Designing a minibinder against RcoM

The target is RcoM, a carbon monoxide-responsive transcriptional regulator from Rikenella.

Target sequence: MDKRYFLRYRQSASAYAAPHRRIRPGWRDAFSGDAGLAAASENAGLQQSIFIKEKERFRKIDFQTILFVEALGSYCCVHLDGGHDMTLSFTLAEITPKLQSGAFLRVHRSYIVNIDRIDAFIGNTLCIGQHRIPVSKQHRSEVMRKFNILGSAR

Starting binder, 76 residues: QPEAFVIDFREYGMDAEQARLARRAFFREVRRFGVRDPEDVERYLRLFGEAIKKEGARTKRDIERIAKEVIEQQQQ

The predicted pose of the binder on its target:
Amino acid sequence: MDKRYFLRYRQSASAYAAPHRRIRPGWRDAFSGDAGLAAASENAGLQQSIFIKEKERFRKIDFQTILFVEALGSYCCVHLDGGHDMTLSFTLAEITPKLQSGAFLRVHRSYIVNIDRIDAFIGNTLCIGQHRIPVSKQHRSEVMRKFNILGSAR
Amino acid sequence: QPEAFVIDFREYGMDAEQARLARRAFFREVRRFGVRDPEDVERYLRLFGEAIKKEGARTKRDIERIAKEVIEQQQQ
Repeated sequence: MDKRYFLRYRQSASAYAAPHRRIRPGWRDAFSGDAGLAAASENAGLQQSIFIKEKERFRKIDFQTILFVEALGSYCCVHLDGGHDMTLSFTLAEITPKLQSGAFLRVHRSYIVNIDRIDAFIGNTLCIGQHRIPVSKQHRSEVMRKFNILGSAR
Repeated sequence: QPEAFVIDFREYGMDAEQARLARRAFFREVRRFGVRDPEDVERYLRLFGEAIKKEGARTKRDIERIAKEVIEQQQQ
């Protein structure tokens, strides 16, 4: 039985997508109690996710799978890992309260980005995978404050 | 209650950039025609995807034309 390899396979397959879904953080928080361990993992998942109604069910979308949200008039498109997306009947202003617990930042009148998914910043453009997301002049200072730049005084 | 649509334009042979262009074109026409019912929007979006696939549309001009035609035909 390869139980240790099976556990490492899960960690390897979803290391960045599942730190809050894995039990690993709970081992480091042993002094938080065993009930706190399980509850913290589920609470972290629920606090780091959004439930979206899709016909007869609510679908859980983990924040770590969200790259950015794009305005489409009265609708928005949530861009996910793997090139998938979801169209929602909500404006950016309407979805914003549901993203408050995550590392999301409005960077443009048309874009909310997941700061944890930014690959690079070039001029006024965020690189998120193959996507290039403009940063408005109004938001530039706030966005730049989020970057931990090697060699800066911060 | 507003609902989410899960439509993957890559199933219709589009790359990510084409899919983004297609979504923008489609929702511009939704706004222009004043389509408000989410069930209609979802249905029209699926019809749009099928039309894109059938024609093999890849250029901005063709994608924009198909978006307009699909919604216009449904609004008659």

The site on RcoM includes strand residues Lys53 and Thr87, a largely nonpolar patch around Leu72 and Tyr75, and the acidic Glu70 and Asp85. The binder approaches it with a short N-terminal strand, loops and two helices. All structures and binding outcomes here come from computation, and none has been measured. Mutations are always in the binder, and each mutant is compared with the parent sequence, the best design up to that point.

The mutant F27W+P38H is predicted to weaken binding. In the parent, Phe27 of the first helix rests against the target's Leu72, Tyr75 and Thr87, while Pro38 of the second grazes Tyr75. The mutant cannot be placed reliably on RcoM. Tryptophan may be too large for this patch, but the histidine could also be responsible.

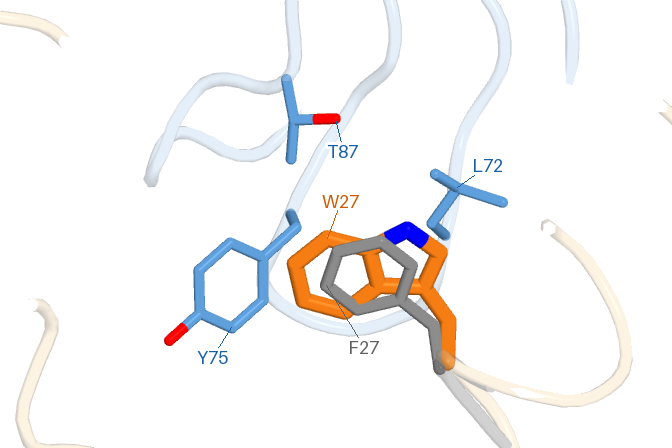
F27W, overlaid on the parent's pose near Leu72, Tyr75 and Thr87, with the old side chain gray, the new one orange and target residues blue. These views use one predicted model apiece and draw its polar contacts as dashes; only those that persist from model to model count as bonds in the text.

E3Q+R36F leaves predicted binding essentially unchanged. In the N-terminal loop, Glu3 hydrogen-bonds to the backbone of the target's Lys55, whereas Gln3 bonds through its own backbone to the target's Ser89. Loop position 36 only brushes the target's Tyr75 with either side chain. The parent is retained.

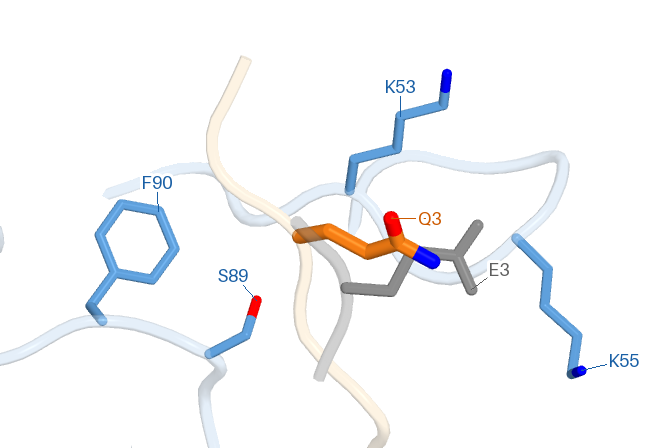
E3Q beside the target's Lys53, Lys55, Ser89 and Phe90.

Q75M also makes no appreciable difference to predicted binding. This position in the binder's third helix has no lasting contact with RcoM as glutamine or methionine, and the mutation is set aside.

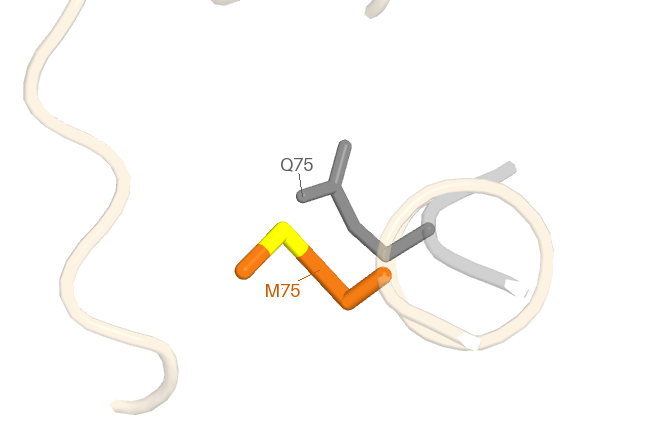
Q75M, with no target residue near enough to be drawn.

I7N+E17Q is predicted to strengthen binding. Loop residue 7 lies lightly against the target's Asp85 before and after. In the first helix, Glu17 had no regular partner, but Gln17 hydrogen-bonds to the backbone of the target's Gln130, perhaps because an amide can donate to a carbonyl as a carboxylate cannot. The binder's Glu3 also gains backbone pairing with the target's Ser89. The separate contributions are unknown, and both mutations enter the parent sequence.

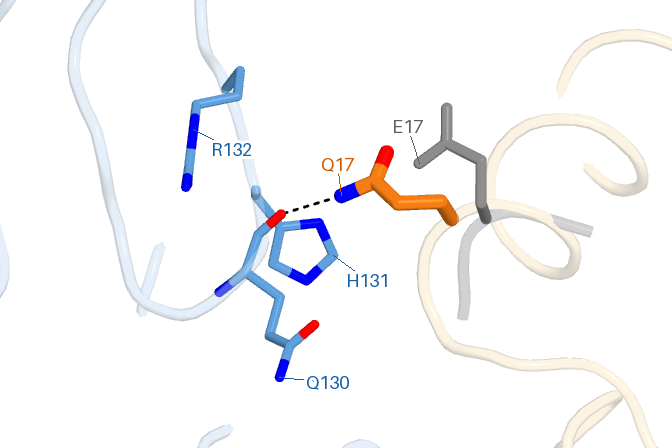
E17Q near the target's Gln130, His131 and Arg132.

With V6T, predicted binding stays about level. Val6 in the binder's strand skims the target's Glu54, Arg59 and Asp85, and threonine, similar in shape, adds a hydrogen bond to Glu54. Such a bond may do little more than replace one made with water. Valine stays.

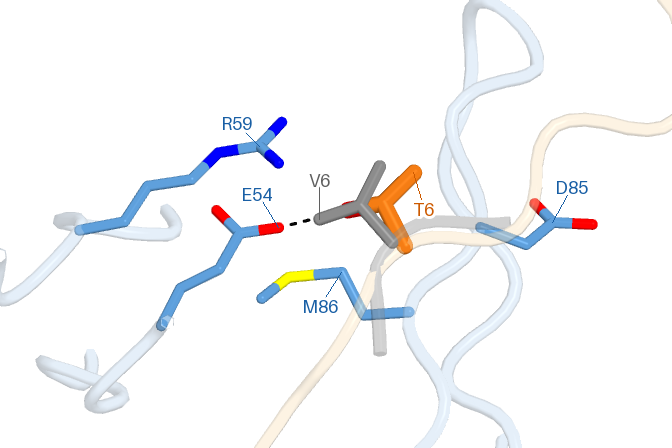
V6T among the target's Glu54, Arg59, Asp85 and Met86.

A4R is predicted to weaken binding. Ala4 in the binder's strand pairs backbone to backbone with the target's Lys53, while Arg4 makes only glancing contact with Lys53 and Thr87. The binder moves, its Pro2 leaves the target's Phe90, and its Glu3 loses hold of Lys53 and Ser89. A long, charged side chain probably cannot fit where the backbones meet so closely.

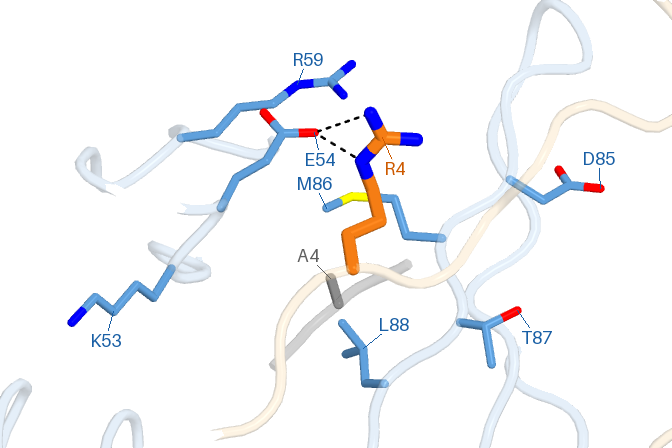
A4R with target residues including Lys53, Thr87 and Leu88.

Binding is predicted to strengthen with P38M. Where proline hardly reached the target's Tyr75, methionine lies against Tyr75, Leu88 and Ser89, suggesting that a flexible nonpolar chain fills available space. Other contacts rearrange: the binder's Val6 and Asp8 engage the target's His84, Arg23 replaces Arg20 as the partner of the target's Glu70, and Phe5 and Arg10 lose contact with the target's Tyr75 and Gly83, respectively. Met38 is carried forward.

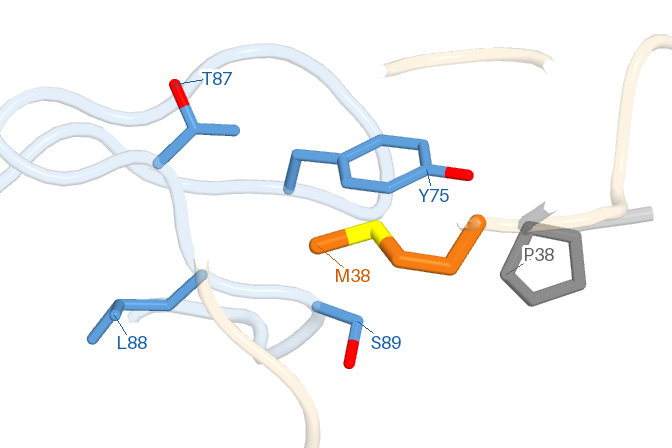
P38M beside the target's Tyr75, Thr87, Leu88 and Ser89.

F5D+A16F is predicted to weaken binding sharply. In the parent, strand residue Phe5 pairs with the backbone of the target's Thr87 and leans on that residue, while Ala16 in the first helix touches the target's Gln130. No dependable complex emerges for the mutant. Aspartate is a poor strand former and phenylalanine could crowd Gln130, so either might be at fault.

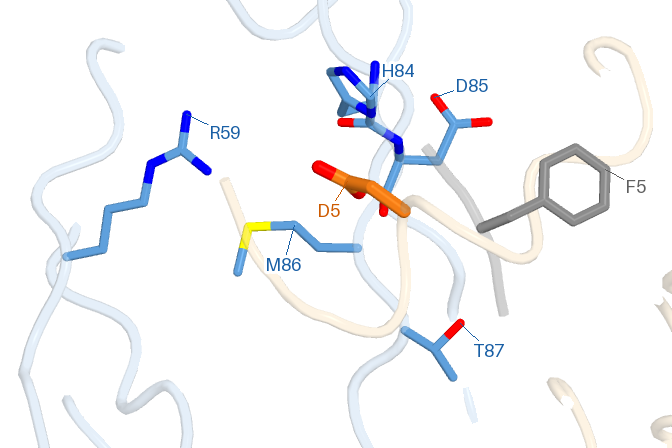
F5D near the target's Arg59, His84, Asp85, Met86 and Thr87.

For R24K+M38R, the prediction is much weaker binding. Arg24 in the first helix lightly touches the target around Glu70 and Tyr111, and Lys24 forms a salt bridge with Glu70. Arg38, however, only skirts Tyr75 and Ser89, giving up methionine's close fit. The binder is displaced, and its residues 6 to 8 lose contacts with the target's His84 and Asp85. A new salt bridge is thus no guarantee of improvement.

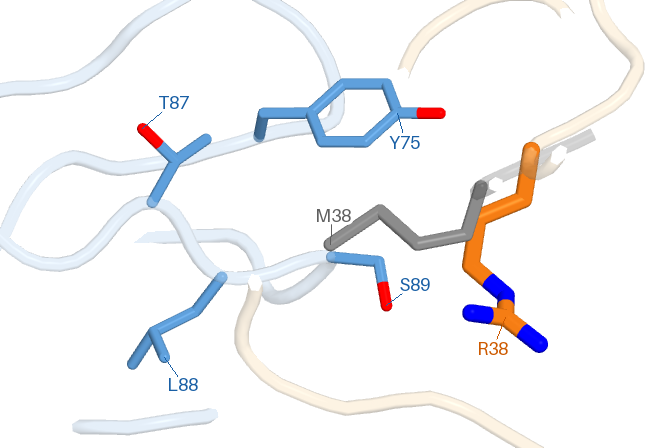
M38R beside the target's Tyr75, Thr87, Leu88 and Ser89.

R10V+R24Q is predicted to weaken binding. Loop residue 10 has no persistent target contact in either form. Gln24 still grazes the target's Glu70 and Leu72 but no longer reaches Ala71, Ser110 or Tyr111, while the binder's Ala4 gains contact with the target's Ile52. These modest changes do not clearly explain the result, although removing positive charge near an acidic surface may contribute.

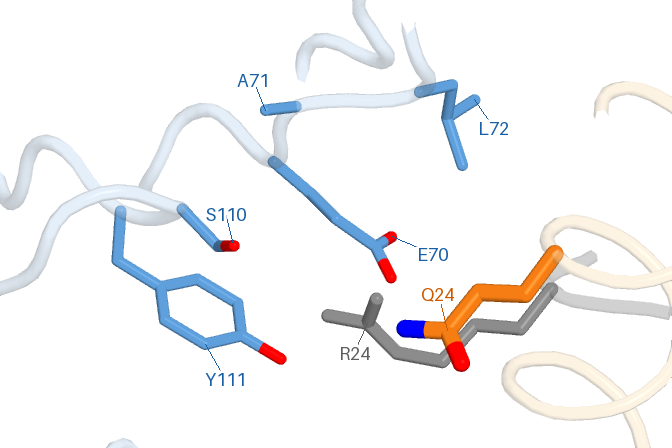
R24Q near the target's Glu70, Ala71, Leu72, Ser110 and Tyr111.

R10A+M38K is predicted to weaken binding greatly. Ala10 brushes the target's His84, where arginine had no fixed partner. Lys38 keeps contact with the target's Ser89 but abandons Tyr75 and Leu88. The binder settles differently, and its residues 3 to 5 lose their backbone pairing with the target's Ser89, Lys53 and Thr87. Together with the arginine mutant, this suggests that positive charge suits position 38 poorly, though neither substitution was tested alone.

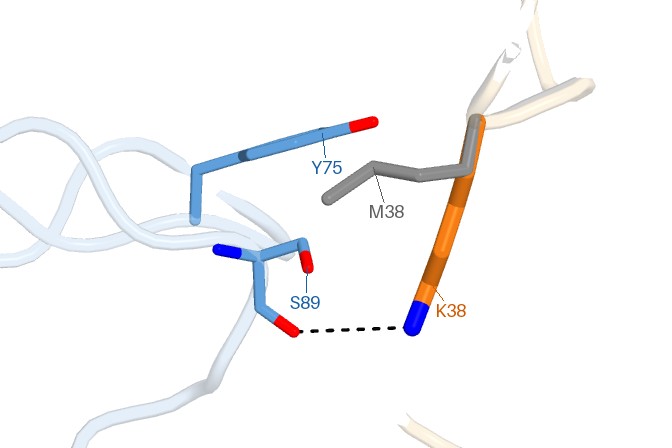
M38K near the target's Tyr75 and Ser89, with the parent overlaid on the mutant's pose.

The triple mutant D8N+Y12F+Q73E is predicted to strengthen binding. Loop residue Asp8 contacted the target's His84 and hydrogen-bonded to its backbone, but also sat near the like-charged Asp85. Asn8 gives up both the contacts and the repulsion. Residues 12 and 73 stay clear of RcoM. Meanwhile the binder's Ala4 meets the target's Ile52, Asn7 settles against Asp85, and Arg10 bonds to the backbone of Leu80. Relief of repulsion is a plausible but unisolated cause, and all three mutations join the parent sequence.

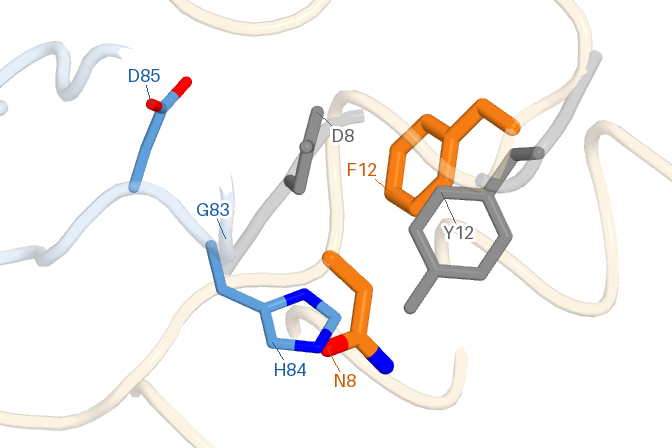
D8N and Y12F, with the target's Gly83, His84 and Asp85.

Weaker binding is predicted for V6S+R10Y. Val6 now lies against the target's His84 and Met86, and serine trades this for hydrogen bonds to Glu54 and Arg59. Arg10 bonds to the backbone of the target's Leu80 and Gly83 and forms a salt bridge with Asp85, whereas tyrosine merely rests on Gly83. The binder's Ala4 also leaves the target's Ile52. Since threonine was tolerated at position 6, the loss may reflect serine's smaller size, the missing arginine, or both.

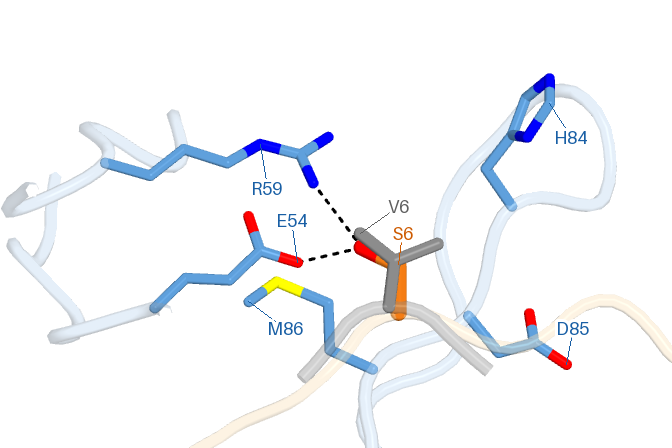
V6S among the target's Glu54, Arg59, His84, Asp85 and Met86.

R23Q alone is predicted to weaken binding severely. From the first helix, Arg23 stretches along the target's Leu72, Cys77 and His79 and makes a salt bridge with Glu70. Glutamine keeps Leu72 and Cys77 but loses the rest. The binder's Arg20 takes over Glu70 and His79, while its Arg10 detaches from the target's Leu80 and Asp85. Length and positive charge both appear to matter at position 23, and a neighboring arginine does not make up for them.

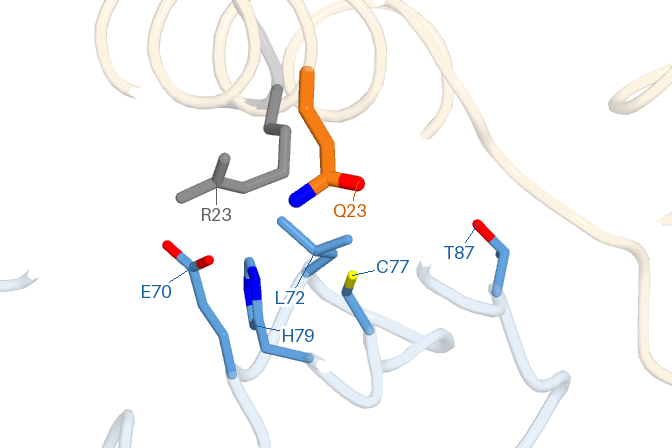
R23Q with the target's Glu70, Leu72, Cys77, His79 and Thr87.

E3D+F5Q+V6M brings a steep fall in predicted binding. In the parent, Glu3 pairs with the backbone of the target's Lys53 and Ser89, Phe5 pairs with Thr87, and Val6 contacts His84 and Met86. The mutant has no trustworthy docked structure. Replacing so much of this segment may undermine the strand pairing, but no single mutation can be blamed.

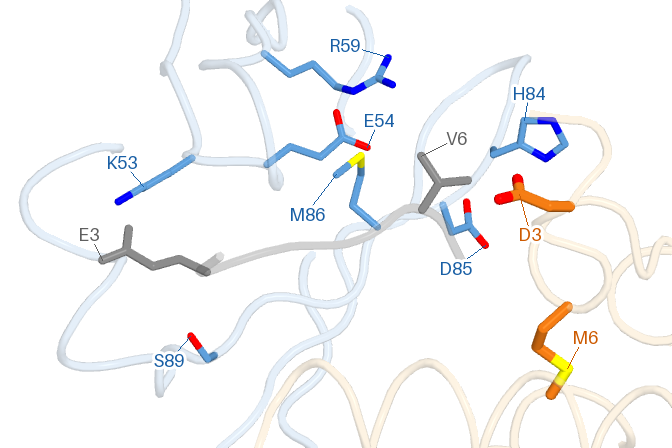
E3D and V6M, overlaid on the parent's pose near the target's Lys53, His84, Met86 and Ser89.

P2G+A4I is likewise predicted to weaken binding drastically. Pro2 touches the target's Lys55, and Ala4 nestles against Ile52 and Leu88 while pairing with Lys53. The mutant's placement is too uncertain to assign contacts. Glycine may loosen the terminus, and isoleucine, like arginine earlier, may be too large for position 4.

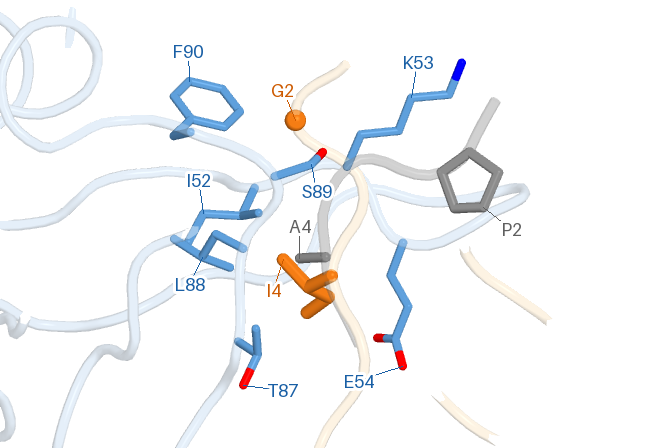
A4I and P2G with target residues including Ile52, Lys53, Leu88 and Phe90.

E3V+R23T is predicted to make binding far weaker. Val3 preserves glutamate's contacts with the target's Lys53, Ser89 and Phe90. Thr23, by contrast, scarcely reaches Leu72 and loses Glu70, Cys77 and His79. The binder's Arg20 again steps in, and its Ala4, Val6 and Arg10 lose contacts. Given the result for R23Q, the missing Arg23 is the likelier cause.

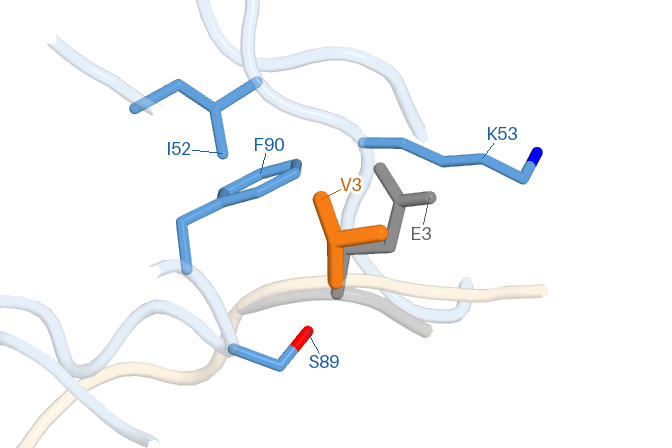
E3V beside the target's Ile52, Lys53, Ser89 and Phe90.

E3T+R24Y is predicted to strengthen binding. Thr3 retains the backbone pairing with the target's Lys53 and Ser89 and adds a side-chain hydrogen bond to the Lys53 backbone. Arg24, which in this parent forms a salt bridge with the target's Glu70, gives way to a tyrosine that lies against Glu70 and Leu72 and still hydrogen-bonds to Tyr111. The binder's Arg10 moves its backbone partner from the target's Gly83 to Gly82 and nestles against Gly83 and His84. Either mutation could supply the gain, and both are adopted.

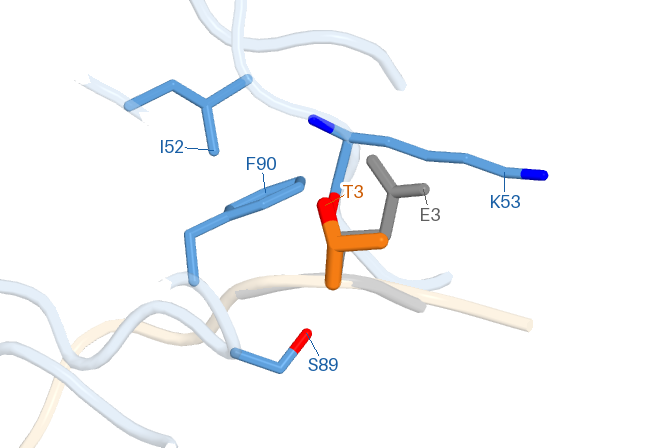
E3T beside the target's Ile52, Lys53, Ser89 and Phe90.

T3L+N7T+V70F is predicted to weaken binding substantially. Leu3 loses threonine's hydrogen bonds and only skims the target around Lys53 and Ser89. Thr7 keeps backbone pairing with the target's Asp85 but lacks asparagine's bond to Thr87. The binder's residue 70, in the third helix, remains away from RcoM. Its Pro2 also leaves the target's Glu54 and Lys55. The N-terminal segment seems to have loosened, although an effect of Phe70 on the fold cannot be excluded.

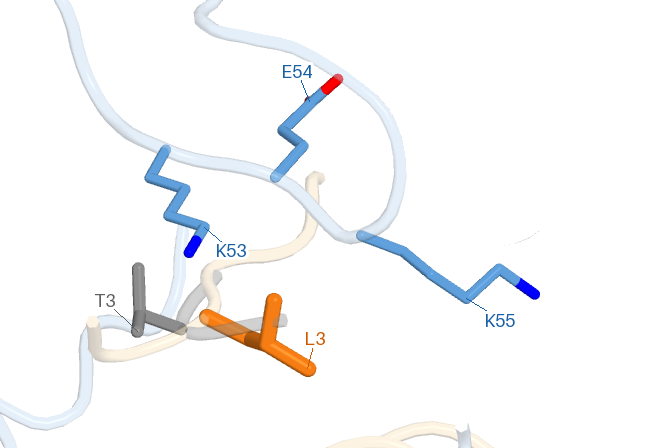
T3L near the target's Lys53, Glu54 and Lys55, with the parent overlaid on the mutant's pose.

The best design therefore carries E3T+I7N+D8N+Y12F+E17Q+Q73E along with R24Y+P38M. It is predicted to bind far more strongly than the starting sequence, and its interface is modelled with confidence.

Final sequence: QPTAFVNNFREFGMDAQQARLARYAFFREVRRFGVRDMEDVERYLRLFGEAIKKEGARTKRDIERIAKEVIEEQQQ

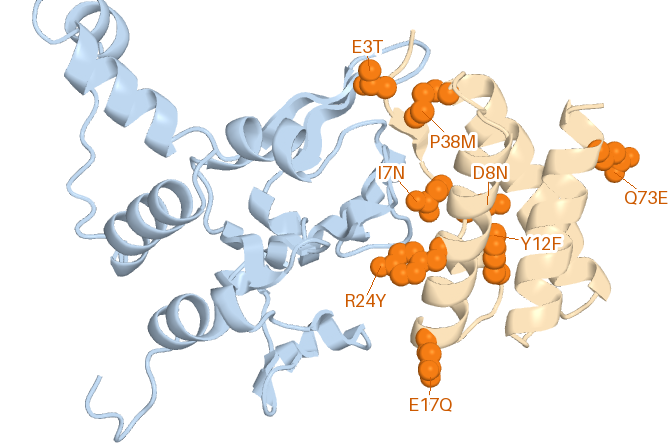
The final complex, with the target pale blue, the binder pale orange and side chains that differ from the start shown as orange spheres.

The predictions favor a binder whose residues 3 to 7 pair through the backbone with the target's Lys53, Ser89, Thr87 and Asp85. The preferred segment has threonine at 3, a small alanine at 4, phenylalanine at 5, valine or a similarly shaped residue at 6, and asparagine at 7. Near the target's Asp85, the favored design has a neutral residue at 8 and an arginine at 10.

On the helices, the clearest predicted preferences are a long, positive arginine at 23 to reach the target's Glu70 and a flexible, nonpolar methionine at 38 beside its Tyr75. The binder's Tyr24 and Phe27 cover the target's Leu72, with Phe27, Val30 and Val41 also meeting Tyr75. The predictions argue against bulk at position 4 and shorter, neutral residues at 23. Less directly, since these changes came in combinations, they discourage positive charge at 38, replacement of Phe5 or Arg10, and any added polar contact that comes at the expense of strand pairing.